# Side-chain preferences of a nanobody modelled against Bartonella YjbR

A methionine on a helix of the Bartonella YjbR protein marks the site examined here. Alanines, a lysine and a tyrosine share its helical surface, with prolines and further charged residues nearby. All structures and effects described below come from computation, and none has been measured experimentally.

Target sequence: MDRADLKKELLNRFDSFASEHPDGHQKKKMNRYFVRGSGLCFAFEKNDGRAHIVDDVAAHIWCPMKVAAYVEGVKKKPYPASRLWTKTNASGKKLYGRHSGLKATKELRDIDLIRFTPLTLDEAERVIEGLKKAAEHKIT

Starting nanobody: QLQLVESGGGLVQAGGSMRLSCAASGTIEYFLVGWHRQAPGKQRELVAKILLLVTIYDDSVKGRFTISRDNTKNTVYLQMNSLKVEDTAVYYCAAHDLLRGDKVYWGQGTQVTVSS

Numbering is sequential along each chain and follows no antibody scheme. Initially, the binder's CDR2 lies along the target's Met65 to Tyr70, CDR1 meets Met65, Ala69 and Pro80, and CDR3 reaches the strand residues Lys76 and Pro78. Each round compares one mutation with the baseline, the best design up to that point.

## CDR2 and CDR1 around the helix

Round 1 introduces L53D in CDR2, replacing a leucine that has no consistent contact with the target. The result is a large predicted gain, and the mutation enters the baseline. Asp53 forms a salt bridge with target Lys66, which probably explains much of the benefit. Binder Tyr30 also gains a hydrogen bond to target Asp112, and binder Val54 reaches target Ala69 and Tyr70, while binder Leu51 leaves target Met65.

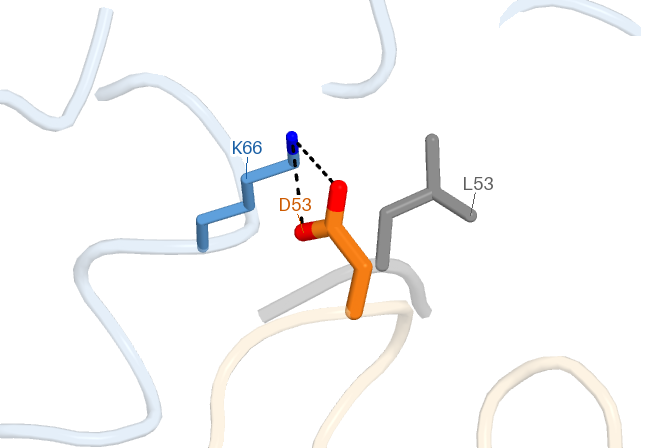
L53D is shown with the old side chain in gray, the new one in orange and target Lys66 in blue. These views use one predicted model apiece and draw its polar contacts as dashes; the discussion ignores those that don't recur across predictions.

Round 2 tests I56Y, at a CDR2 isoleucine resting against target Ala69 and Tyr70. By the model, this variant is far less likely to bind. Tyr56 finds no stable partner, and the binder loses both its Asp53 salt bridge and the contact of its Val54 with target Ala69. The ring may be too bulky to lie against the helix.

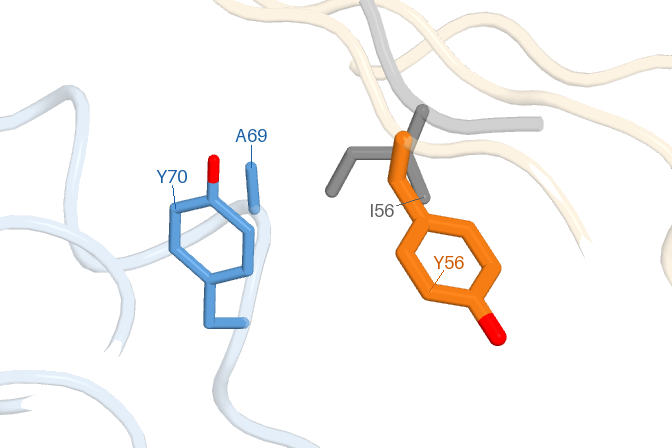
I56Y is shown beside target Ala69 and Tyr70.

In round 3, Y30F removes the hydroxyl from a CDR1 tyrosine that touches target Met65 and Pro80 and hydrogen-bonds to Asp112. A predicted loss follows. Phe30 keeps the same neighbours but cannot form the hydrogen bond, and the binder's Asp53 salt bridge also disappears. The hydroxyl seems to help position this baseline.

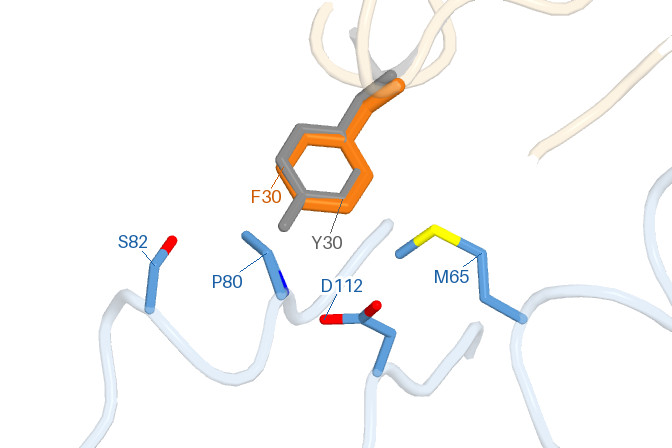
Y30F appears among target Met65, Pro80, Ser82 and Asp112.

Round 4 reverses a CDR2 charge with K49D. In the baseline, this lysine donates a hydrogen bond to the backbone of target Ala69 and pairs with target Glu72. The predicted loss is large. The variant cannot be placed reliably on the target, plausibly because aspartate cannot supply either interaction and may repel Glu72.

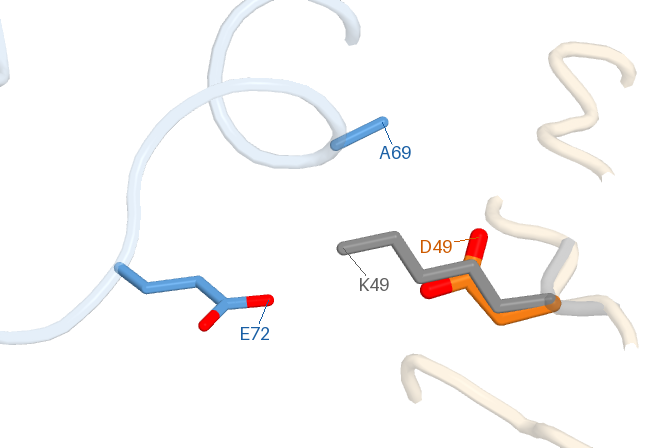
K49D is laid onto the earlier design's pose, with target Ala69 and Glu72.

Round 5 places tryptophan at the isoleucine facing target Ala69 and Tyr70, as I56W. Modelled binding becomes much less likely. Trp56 makes no lasting contact, and binder Asp53, Val54 and Leu98 separate from target Lys66, Ala69 and Lys76, respectively. As with tyrosine, a large ring appears to unsettle the wider interface.

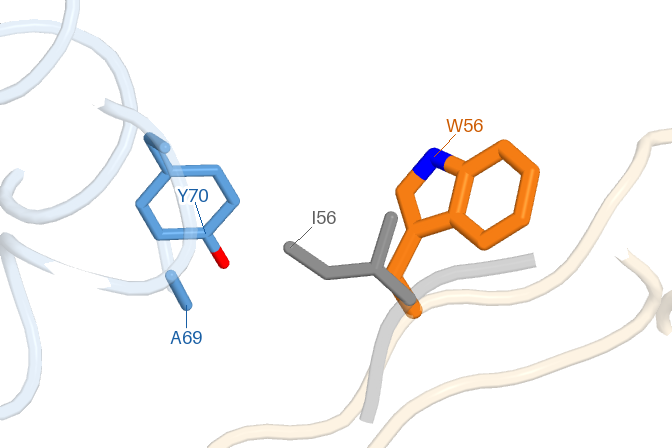
I56W is drawn with target Ala69 and Tyr70.

## The strand and the helical face

Round 6 applies L98V to the CDR3 leucine that lies against target Lys76. This brings a large predicted loss. Val98 only grazes target Ala68, Lys76 and Ile114, while the binder's Asp53 salt bridge and its Val54 contact with target Ala69 are lost. Valine is probably too short to fill this space.

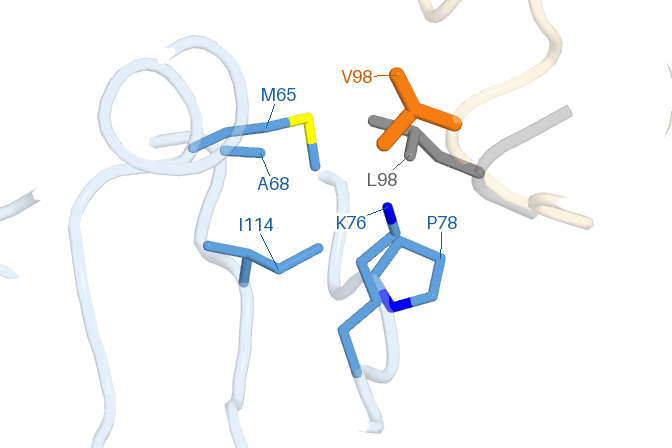
L98V is shown with target Met65, Ala68, Lys76, Pro78 and Ile114.

In round 7, K49V replaces the lysine that links to the target's Ala69 backbone and Glu72. The model makes binding far less likely. The nanobody adopts another orientation, with Val49 scarcely reaching Ala69. Since a neutral replacement also fares poorly, the length and charged amine of lysine seem to matter in themselves.

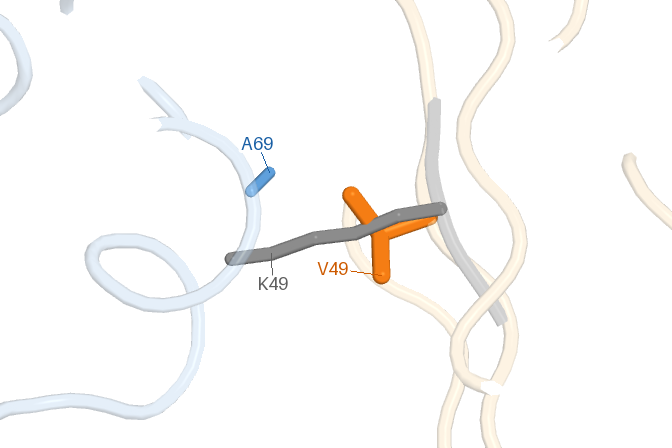
K49V is shown near target Ala69, with the old binder laid onto the new pose.

Round 8 tests I56T, putting a smaller, polar side chain where isoleucine meets target Ala69 and Tyr70. The outcome is a large predicted loss. Thr56 merely brushes Tyr70, although the other contacts persist. Together with the aromatic variants, this suggests a need for a nonpolar side chain of about isoleucine's size.

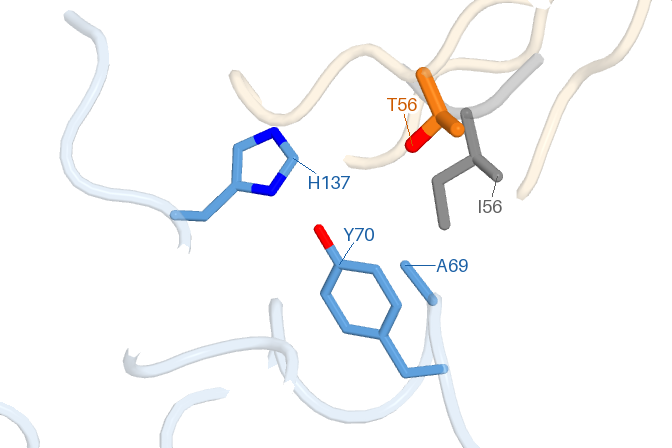
I56T appears with target Ala69, Tyr70 and His137.

Round 9 shortens the CDR2 leucine lying on target Met65, through L52V. Binding is predicted to be much less likely. Val52 still touches Met65, so its own contacts do not explain the result. The neighbouring Asp53 loses its salt bridge to target Lys66, perhaps because valine's branching near the backbone shifts the loop.

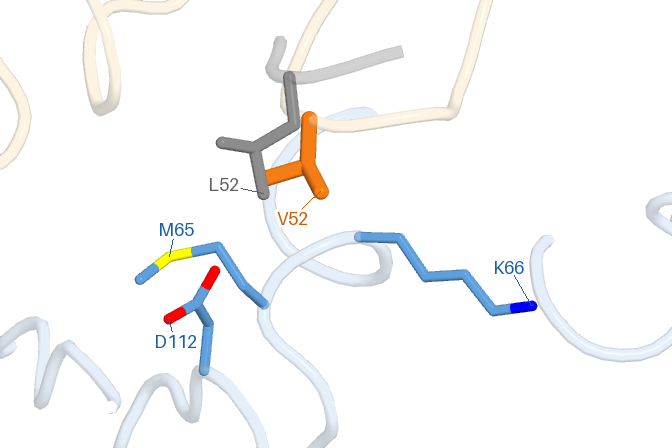
L52V is drawn beside target Met65, Lys66 and Asp112.

In round 10, D53Q exchanges the aspartate paired with target Lys66 for a neutral amide. A large predicted loss results. Gln53 has only a glancing contact with target Thr140; binder Leu51 regains target Met65, and binder Val54 leaves target Ala69. With both leucine and glutamine ranking well below aspartate, negative charge is the likely requirement.

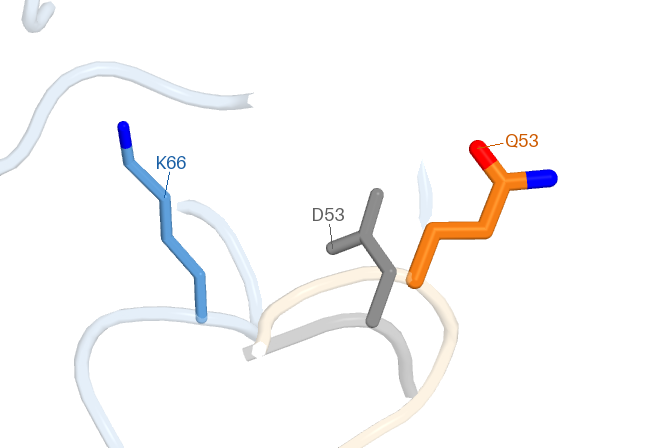
D53Q is shown with target Lys66.

## CDR1 and CDR3 beside the prolines

Round 11 introduces Y30G, removing the side chain that spans target Met65, Pro80 and Asp112. The predicted loss is large, and no dependable binding geometry emerges. Phenylalanine costs less at this position, which suggests that the ring provides much of the tyrosine's contribution. Glycine may also make CDR1 more flexible.

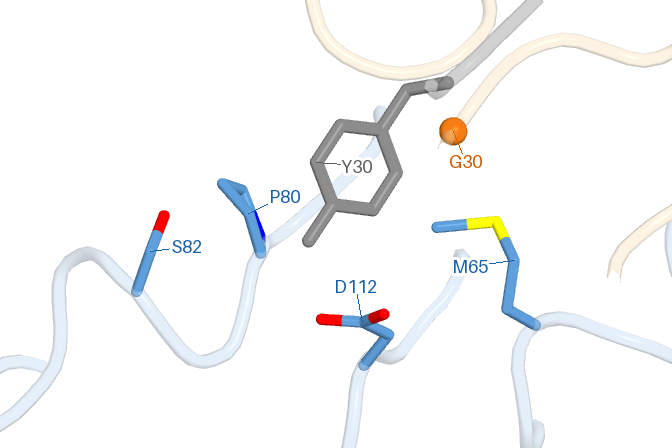
Y30G is shown with target Met65, Pro80, Ser82 and Asp112.

Round 12 uses L99A to trim a CDR3 leucine touching target Pro78 and Pro80. The variant is more likely to bind, by the model, and becomes the baseline. Ala99 keeps Pro78, and binder Leu98 moves from target Lys76 to Pro78. Binder Tyr30 loses its hydrogen bond to target Asp112, so that bond appears dispensable here. Less bulk may let CDR3 settle more comfortably, though the contacts offer no clear explanation.

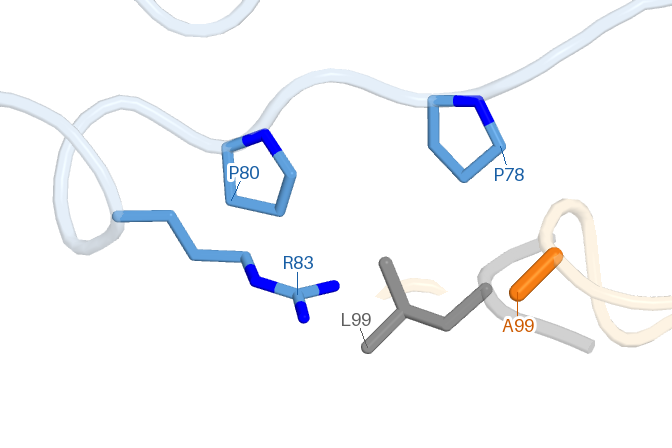
L99A appears beside target Pro78, Pro80 and Arg83.

In round 13, L98F enlarges the CDR3 leucine that now rests on target Pro78. It yields a predicted gain and is carried forward. Phe98 contacts target Ala68, Lys76, Pro78 and Ile114, apparently filling a space between helix and strands that leucine and valine occupy less fully. Binder Asp102 gains a salt bridge with target Lys76, and binder Leu51 and Leu52 close against target Lys66.

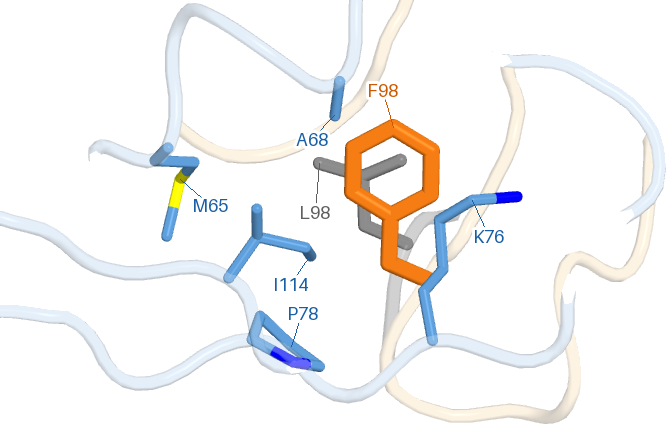
L98F is drawn among target Met65, Ala68, Lys76, Pro78 and Ile114.

Round 14 adds a charge with A99D, at the alanine touching target Pro78. Predicted binding is essentially unchanged, so the baseline keeps Ala99. Asp99 retains the proline contact and forms a salt bridge with target Arg83. The cost of drawing these charges out of water may offset their attraction.

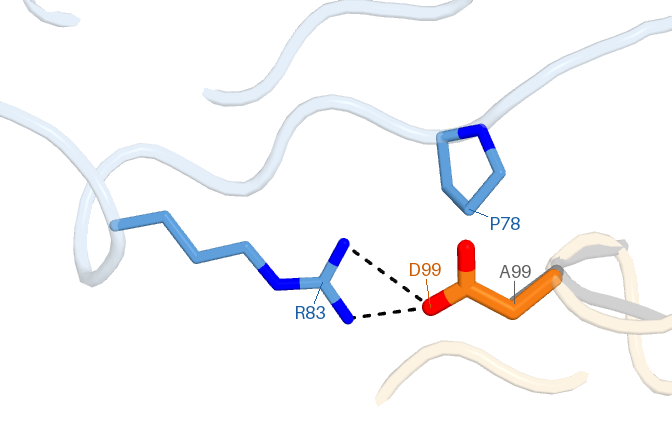
A99D is shown with target Pro78 and Arg83.

## The surface from Met65 to Tyr70

Round 15 applies Y30G to the current baseline, in which the tyrosine touches target Met65, Pro80 and Asp112 without a hydrogen bond. The model gives a large loss. Gly30 has no persistent contact, and binder Leu51, Leu52 and Asp53 all release target Lys66, with Leu51 moving to Met65. The ring therefore seems to help hold CDR2 in place as well.

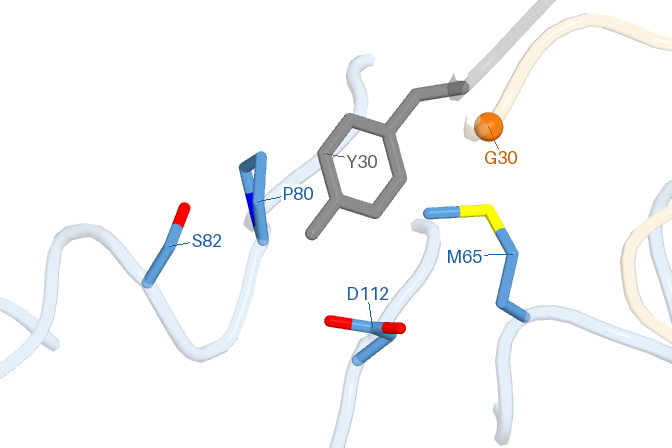
Y30G is drawn beside target Met65, Pro80, Ser82 and Asp112.

Round 16 tests I56Y in this same baseline, where the isoleucine still meets target Ala69 and Tyr70. Binding is far less likely in the model. Tyr56 fails to settle on the target, and binder Leu52 and Asp53 lose target Lys66. The changes in CDR3 evidently do not relieve the presumed poor fit of a ring here.

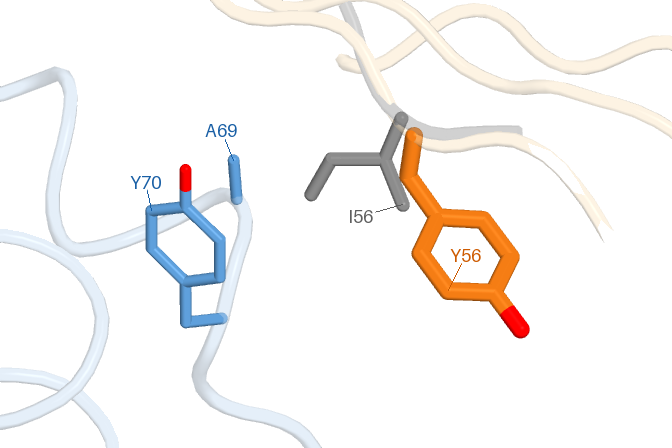
I56Y appears with target Ala69 and Tyr70.

In round 17, L51Q places an amide where a CDR2 leucine contacts target Lys66, Ala68 and Ala69. The mutation causes a large predicted loss. The position of the nanobody becomes uncertain, so no new contacts can be assigned. A polar group probably finds few hydrogen-bond partners among the alanine methyl groups and the lysine's hydrocarbon stem.

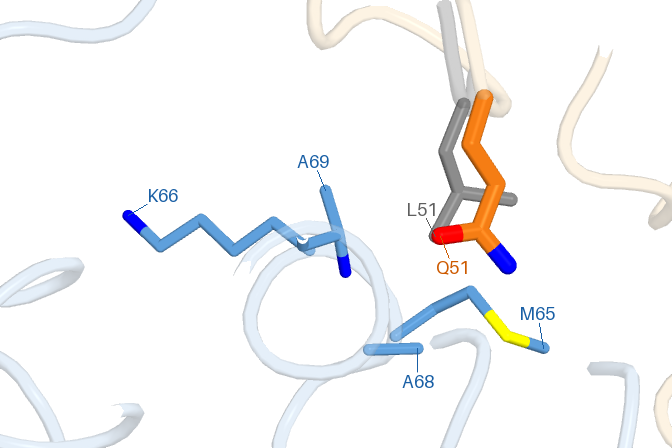
L51Q is shown with target Met65, Lys66, Ala68 and Ala69.

## The interface as a whole

The highest-ranked variant is L53D+L98F+A99 in residue terms, reached in round 13, and its mutations from the start are L53D+L98F+L99A. It shows a large predicted gain over the starting nanobody, and its interface is modelled with confidence.

Final nanobody: QLQLVESGGGLVQAGGSMRLSCAASGTIEYFLVGWHRQAPGKQRELVAKILLDVTIYDDSVKGRFTISRDNTKNTVYLQMNSLKVEDTAVYYCAAHDFARGDKVYWGQGTQVTVSS

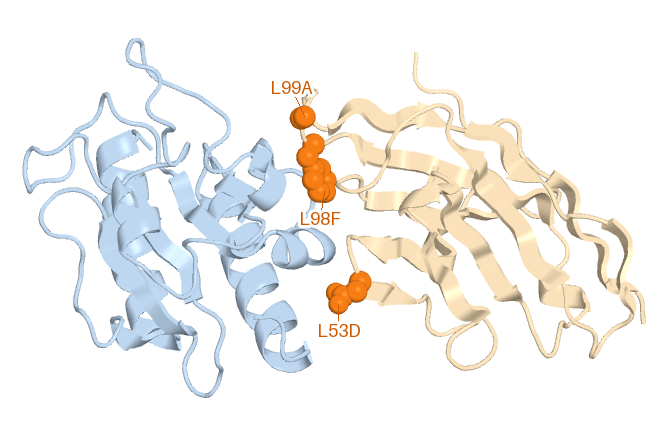
The final complex shows the target in pale blue and the binder in pale orange, with the side chains of L53D+L98F+L99A as orange spheres.

The predictions favor a binder that covers the target helix with aliphatic side chains and matches the charges around it. Binder Leu51, Leu52, Val54 and Ile56 supply the nonpolar surface. Binder position 53 is best served by an acid facing target Lys66, and position 49 by a lysine reaching target Glu72 and the Ala69 backbone. Binder Asp102 pairs with target Lys76, although neither it nor Val54 is tested by mutation.

Aromatic rings are favored at binder position 30, where tyrosine covers target Met65 and Pro80, and at position 98, where phenylalanine lies among target Ala68, Lys76, Pro78 and Ile114. Alanine suffices at binder position 99, and an added salt bridge there brings no clear predicted benefit.

By the model, the binder changes to avoid are large rings or threonine at 56, valine at 52 or 98, glutamine at 51, loss of the native-to-this-design charge at 49 or 53, and removal of the ring at 30. Many of these also break the salt bridge to target Lys66 from another position, so each side chain is best judged by its effect on the whole modelled interface.